Antibody Fv replacements against a plant glutathione peroxidase

A tryptophan is the landmark of this site on a land-plant glutathione peroxidase, lying at the end of a loop that also presents a leucine, a phenylalanine and a lysine. All structures and outcomes here are computed, and none has been tested experimentally.

Target sequence: MASHSNQPQSIHEFTVKDAKGNDVNLSTYKGKVLLIVNVASQCGLTNSNYTELTQLYEKYKNQGLEILAFPCNQFGSQEPGTNEEIQEFVCTRFKAEYPVFDKVEVNGDNAAPIYKYMKSVKGGLFGDNIKWNFSKFLVNKEGEVVDRYAPTTSPLSIEKDIKKLLEKA

Starting Fv: VH: EVQLVESGGGLVQPGGSLRLSCAASGFTIKGYYMHWVRQAPGKGLEWVASIEPYDGYTSYADSVKGRFTISADTSKNTAYLQMNSLRAEDTAVYYCARWIPFGLDYWGQGTLVTVSS VL: DIQMTQSPSSLSASVGDRVTITCRASQSIDDELAWYQQKPGKAPKLLIYSASKLQSGVPSRFSGSRSGTDFTLTISSLQPEDFATYYCQQAYSDPFTFGQGTKVEIK

Numbering is sequential along each chain. Binder residues carry HC (heavy chain) or LC (light chain), and unprefixed residues belong to the target. At the outset, HC Tyr32 and HC Pro101 lie against Trp132, several aromatic side chains surround Phe126, and LC Glu32 forms a salt bridge with Lys131. Each step modifies the incumbent, the best design so far, and is compared with it.

Step 1. With HC Gly31Phe, binding is expected to decrease sharply. The CDR-H1 glycine makes a backbone-to-backbone hydrogen bond with Gly76, and the variant cannot be placed reliably on the target. Such a close main-chain approach may leave no room for a ring.

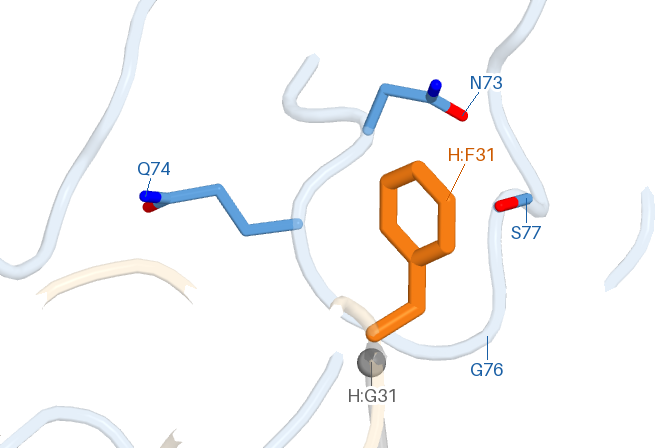
HC Gly31Phe near Gln74 and Gly76, with the old side chain gray, the new one orange and target residues blue. Dashes in these pictures mark polar contacts in a single prediction; some don't hold up in repeat predictions, and the text doesn't count them.

Step 2. Predicted affinity following HC Tyr33Arg turns out lower. This CDR-H1 tyrosine rests against Phe126 and Lys131 and hydrogen-bonds to the Ile130 backbone. Arginine yields no trustworthy complex, perhaps because it gives up the ring and brings positive charge close to Lys131.

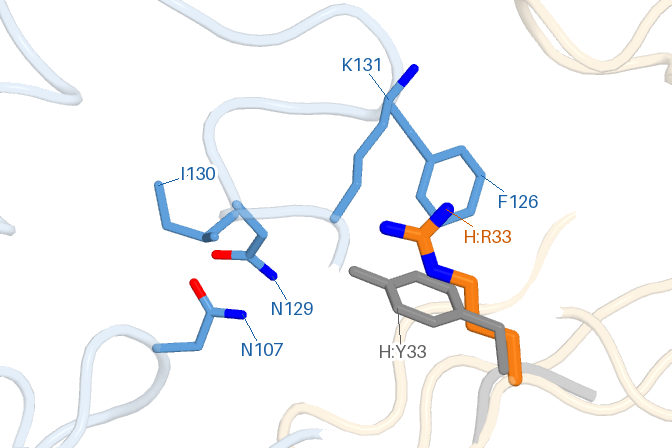
HC Tyr33Arg with Phe126, Ile130 and Lys131.

Step 3. If HC Ser59Leu, LC Tyr92Ile and LC Ser93Tyr were made, binding would probably be compromised. In the incumbent, HC Ser59 touches Phe126, LC Tyr92 lies on Leu125 while its backbone bonds to Lys131, and LC Ser93 grazes Leu125. The variant's placement is uncertain, and the effects of the three cannot be separated.

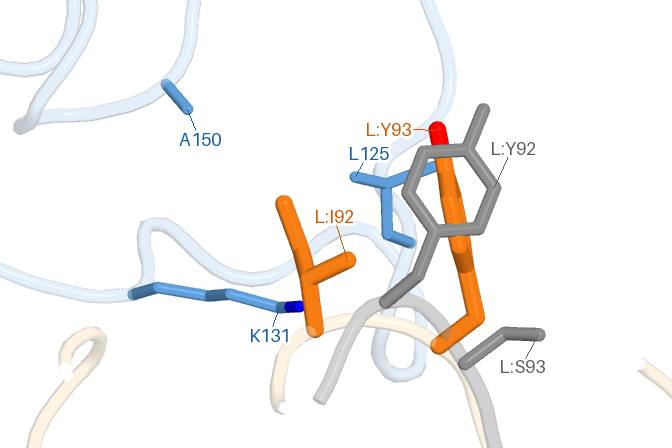
LC Tyr92Ile and LC Ser93Tyr overlaid on the earlier pose, near Leu125 and Lys131.

Step 4. The replacement is LC Pro95Val, and the predicted verdict is a gain. Neither residue holds a steady target contact, but the neighbours in CDR-L3 engage: LC Ser93 settles against Leu125, and LC Asp94 bonds to it backbone to backbone. HC Tyr57 also gains a bond to the Phe126 backbone, while HC Trp99 leaves Lys131 and HC Phe102 leaves Ala150. Removing proline's constraint plausibly lets CDR-L3 fit the target loop. This variant becomes the incumbent.

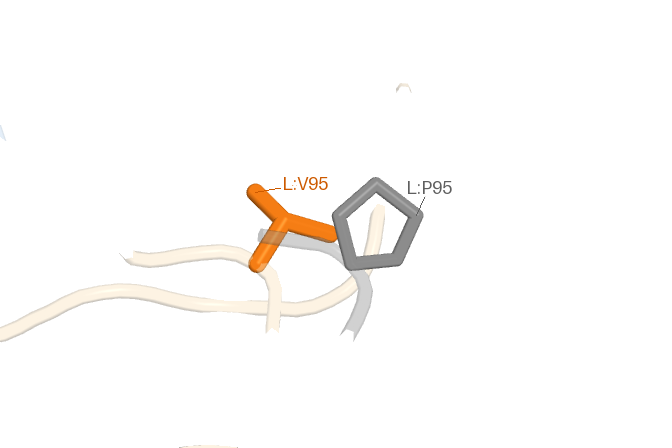
LC Pro95Val, with no target residue near enough to draw.

Step 5. Once HC Thr28Asp, HC Glu52Tyr, HC Ile100Glu and HC Pro101Val are introduced, binding is expected to increase. HC Tyr52 bonds to the Gln74 backbone and lies against Phe75, where the glutamate had no lasting contact. In CDR-H3, HC Glu100 keeps isoleucine's contact with Trp132, and HC Val101 reaches Leu45 and Pro151 as well as Trp132. HC position 28 stays unengaged.

Elsewhere, HC Asp55 gains a bond to the Gly108 backbone, and HC Tyr33 and HC Trp99 lean on Lys131. The LC Glu32 salt bridge goes, as do the contacts of HC Tyr33 and HC Tyr57 with Phe126. The new tyrosine is an appealing explanation, but it is not tested alone. All four carry forward.

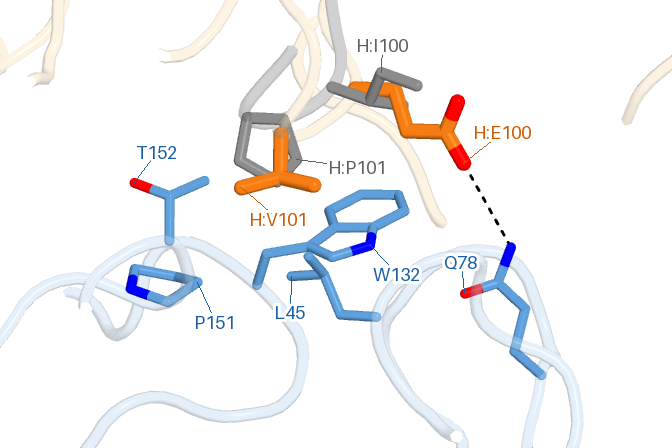
HC Pro101Val and HC Ile100Glu with Leu45, Gln78, Trp132 and Pro151.

Step 6. Modelled affinity following HC Phe102Pro, HC Leu104Phe and LC Ala91Asp turns out higher. HC Phe102, by now against Leu45, gives way to a proline that only brushes Thr152. HC position 104 has no stable contact either way, and LC position 91 keeps its backbone bond to Lys131. Nearby, HC Trp99 shifts from Lys131 to Trp132, LC Glu32 bonds to Thr153 and LC Asp94 meets Phe126, while HC Val101 loses Pro151. The replaced residues' own contacts do not explain the gain, which may come from reshaped loops. All three join the incumbent.

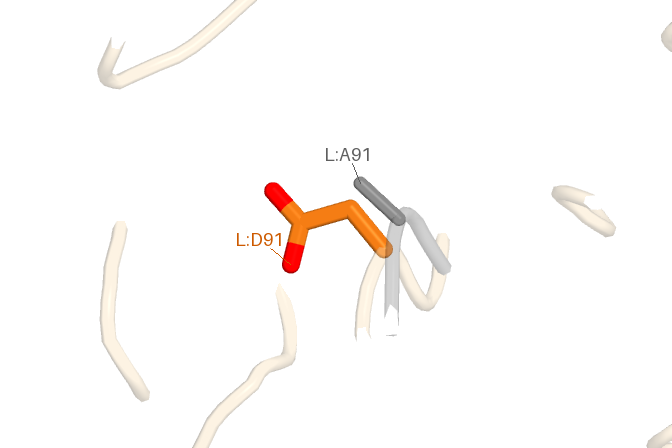
LC Ala91Asp, with no target residue within drawing range.

Step 7. If HC Tyr57Met were made, binding would probably be severely compromised. This CDR-H2 tyrosine now lies against Asp128 and Asn129 and bonds to the Asp128 backbone. Methionine keeps the packing but has no hydroxyl for the bond. HC Asp55 also loses its bond to Gly108, and LC Glu32 its contacts with Ala150 and Thr152, suggesting that the tyrosine steadies more than its immediate surroundings. The incumbent stays.

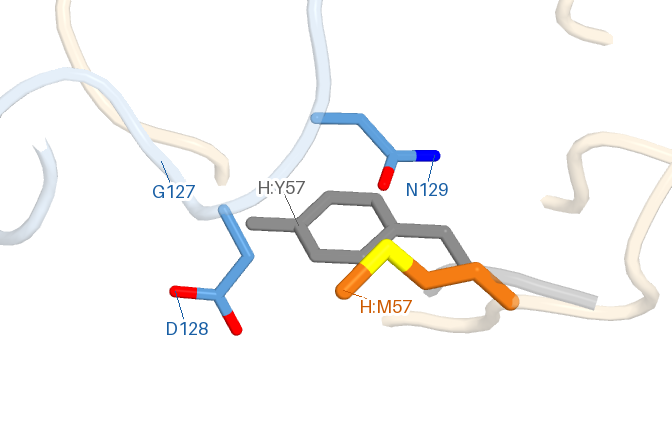
HC Tyr57Met beside Gly127, Asp128 and Asn129.

Step 8. The replacement is HC Val101Gln, and the predicted verdict is a large loss. Valine sits against Leu45 and Trp132, whereas glutamine keeps Trp132 and trades Leu45 for Pro151 and Thr152. HC Trp99 comes off Trp132, LC Glu32 off Thr153 and LC Asp94 off Phe126. A flexible polar amide seems poorly suited to this largely nonpolar patch.

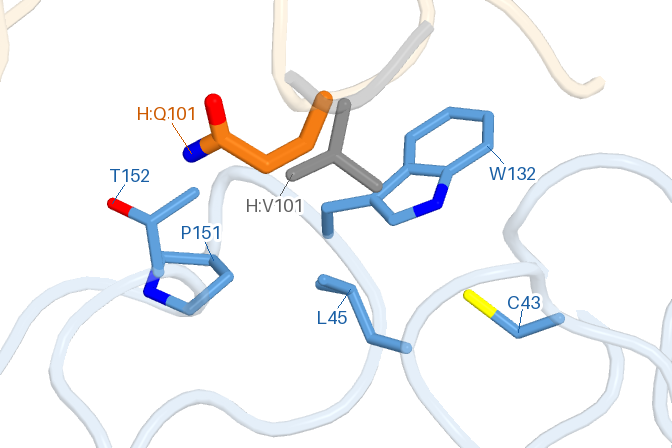
HC Val101Gln among Leu45, Trp132, Pro151 and Thr152.

Step 9. With LC Asp94Thr, binding is expected to decrease sharply. The aspartate pairs its backbone with that of Leu125 and rests on Phe126, while threonine only skims Leu125, Phe126 and Gly127. HC Tyr57 loses its bond to Asp128, and LC Glu32 loses Ala150 and Thr153. Since the missing Leu125 bond is a main-chain one, the side chain probably matters through the shape it gives CDR-L3.

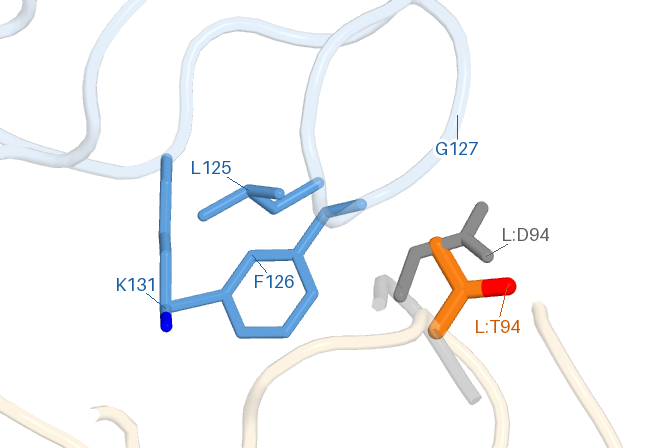
LC Asp94Thr beside Leu125, Phe126 and Gly127.

Step 10. Predicted affinity following HC Tyr33Ser turns out much lower. The tyrosine's bond to the Ile130 backbone and its packing on Lys131 both disappear, as does the bond from HC Asp55 to Gly108. Serine has a hydroxyl but apparently lacks the reach. Taken with the arginine result, this suggests that the position needs both the ring and the hydroxyl it carries outward.

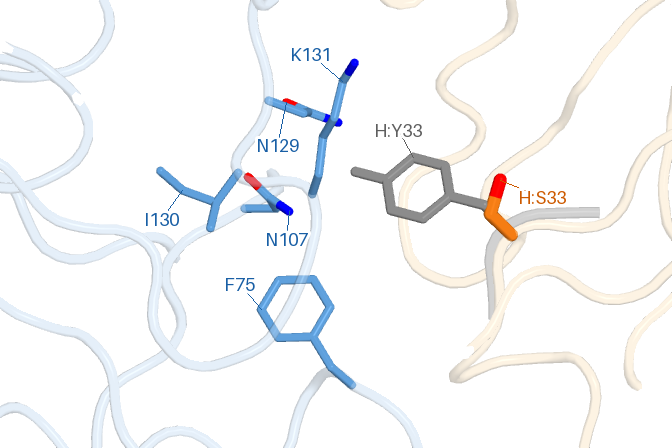
HC Tyr33Ser near Asn129, Ile130 and Lys131.

Step 11. If HC Gly31Tyr, HC Tyr52Phe, HC Tyr57Ala and LC Asp94Ala were made, binding would probably be badly compromised. The original residues bond to the backbones of Gly76, Gln74, Asp128 and Leu125, respectively, and no dependable complex emerges without them. Three of these positions have already proved sensitive alone, so the result says little about the HC Tyr52 hydroxyl itself.

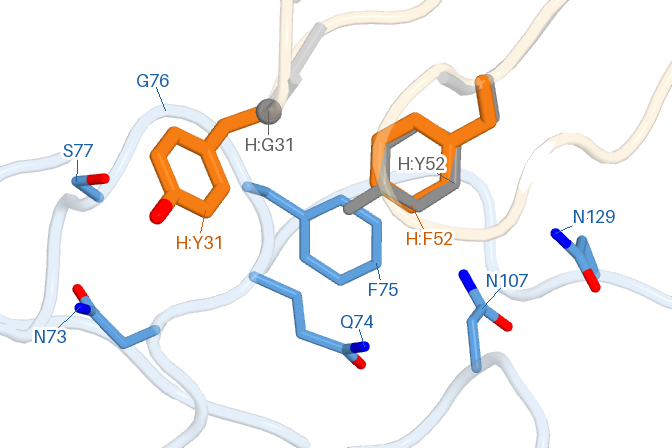
HC Gly31Tyr and HC Tyr52Phe overlaid on the earlier pose, near Gln74, Phe75 and Gly76.

Step 12. The replacement is LC Ser50Asp, and the predicted verdict is roughly neutral. The CDR-L2 serine bonds to both the side chain and the backbone of Thr152, while aspartate simply rests against it. Those bonds appear to add little, perhaps because water can substitute for them. The incumbent keeps its serine.

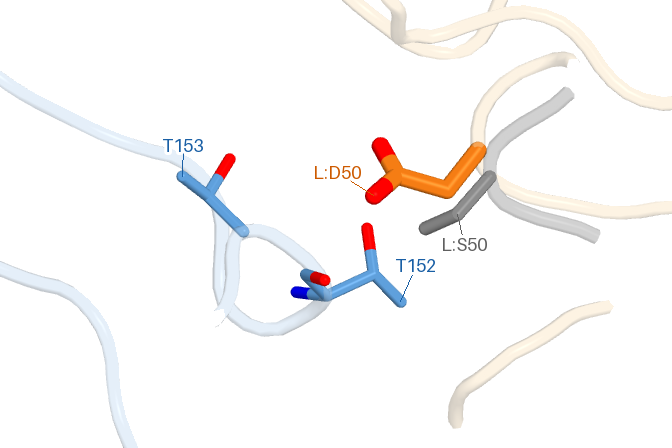
LC Ser50Asp next to Thr152 and Thr153.

Step 13. With HC Tyr57Leu, binding is expected to decrease sharply. Leucine retains Asn129 but neither touches nor bonds to Asp128. HC Asp55 parts from Gly108 and LC Glu32 from Thr153, although HC Val101 regains Pro151. As with methionine, hydrophobic bulk seems no substitute for a hydroxyl-bearing ring on this polar stretch.

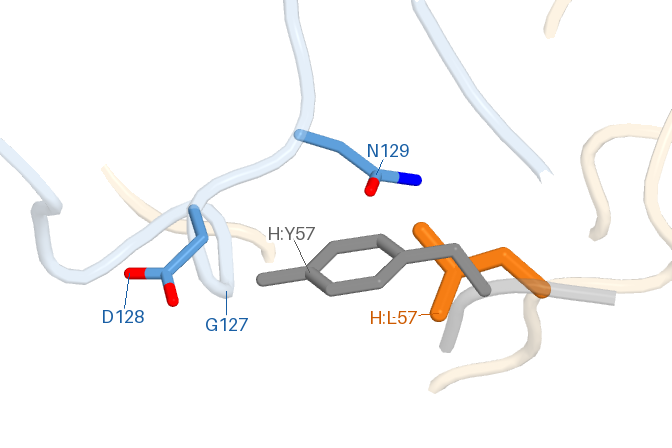
HC Tyr57Leu beside Gly127, Asp128 and Asn129.

Step 14. Modelled affinity following HC Tyr33Glu, HC Tyr57Asp, LC Glu32Phe and LC Tyr92Asp turns out far lower. The set removes three tyrosines that line the loop from Leu125 to Lys131, along with a glutamate that touches Ala150 and bonds to Thr152 and Thr153. No reliable binding mode is found. Short acidic side chains probably cannot cover the same surface, though no single replacement can be blamed.

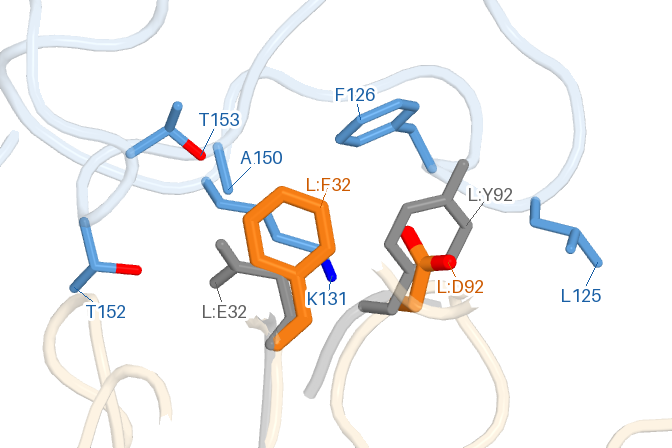
LC Glu32Phe and LC Tyr92Asp overlaid on the earlier pose, near Leu125, Lys131, Thr152 and Thr153.

Step 15. If HC Val101Pro were made, binding would probably be improved. The restored proline lies against Trp132 and Pro151, giving up valine's contact with Leu45, and HC Trp99 leaves Trp132. Glutamine reaches Pro151 too, so the advantage more likely comes from a compact nonpolar ring that stiffens CDR-H3. The gain in step 5 may therefore have owed little to valine, although the loop has changed since. This variant becomes the incumbent.

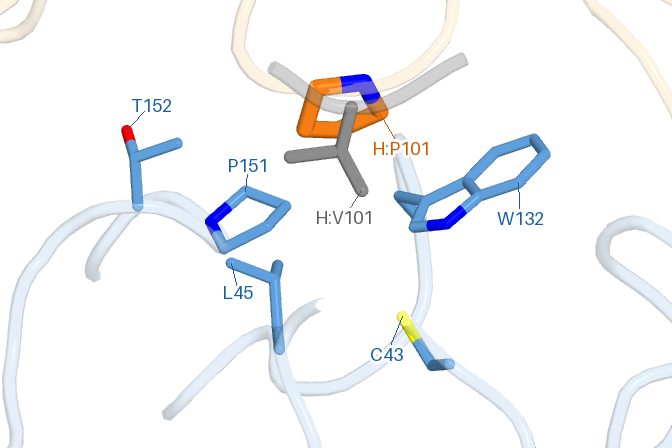
HC Val101Pro among Leu45, Trp132 and Pro151.

The design from step 15 is the best overall, predicted to bind far better than the start and with a confidently modelled interface. It carries HC Thr28Asp, HC Glu52Tyr, HC Ile100Glu, HC Phe102Pro, HC Leu104Phe, LC Ala91Asp and LC Pro95Val.

Final Fv: VH: EVQLVESGGGLVQPGGSLRLSCAASGFDIKGYYMHWVRQAPGKGLEWVASIYPYDGYTSYADSVKGRFTISADTSKNTAYLQMNSLRAEDTAVYYCARWEPPGFDYWGQGTLVTVSS VL: DIQMTQSPSSLSASVGDRVTITCRASQSIDDELAWYQQKPGKAPKLLIYSASKLQSGVPSRFSGSRSGTDFTLTISSLQPEDFATYYCQQDYSDVFTFGQGTKVEIK

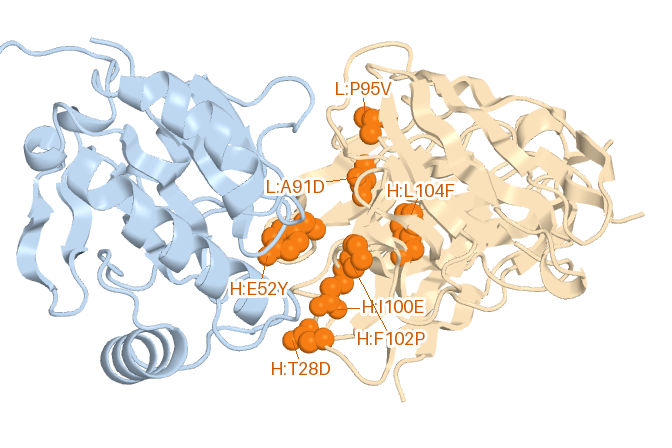
The whole final complex, with the target pale blue, the binder pale orange and side chains that differ from the start as orange spheres.

Against this target, the predictions favor a binder that hydrogen-bonds to exposed loop backbone. The best-supported needs are tyrosines at HC 33 and HC 57, reaching Ile130 and Asp128, glycine at HC 31 against Gly76, and aspartate at LC 94 along Leu125, helped by valine in place of proline at LC 95. The patch formed by Trp132 and Pro151 prefers a compact nonpolar side chain at HC 101, with proline the best of those tried.

HC Tyr52 at Gln74 and Phe75, HC Glu100 at Gln78 and Trp132, and LC Tyr92 at Leu125 and Phe126 also carry the final interface, though none is tested alone. LC 50 accepts serine or aspartate. The predictions argue against aromatic bulk at HC 31, glutamine at HC 101, threonine at LC 94, and trading either key tyrosine for a small, aliphatic or charged residue.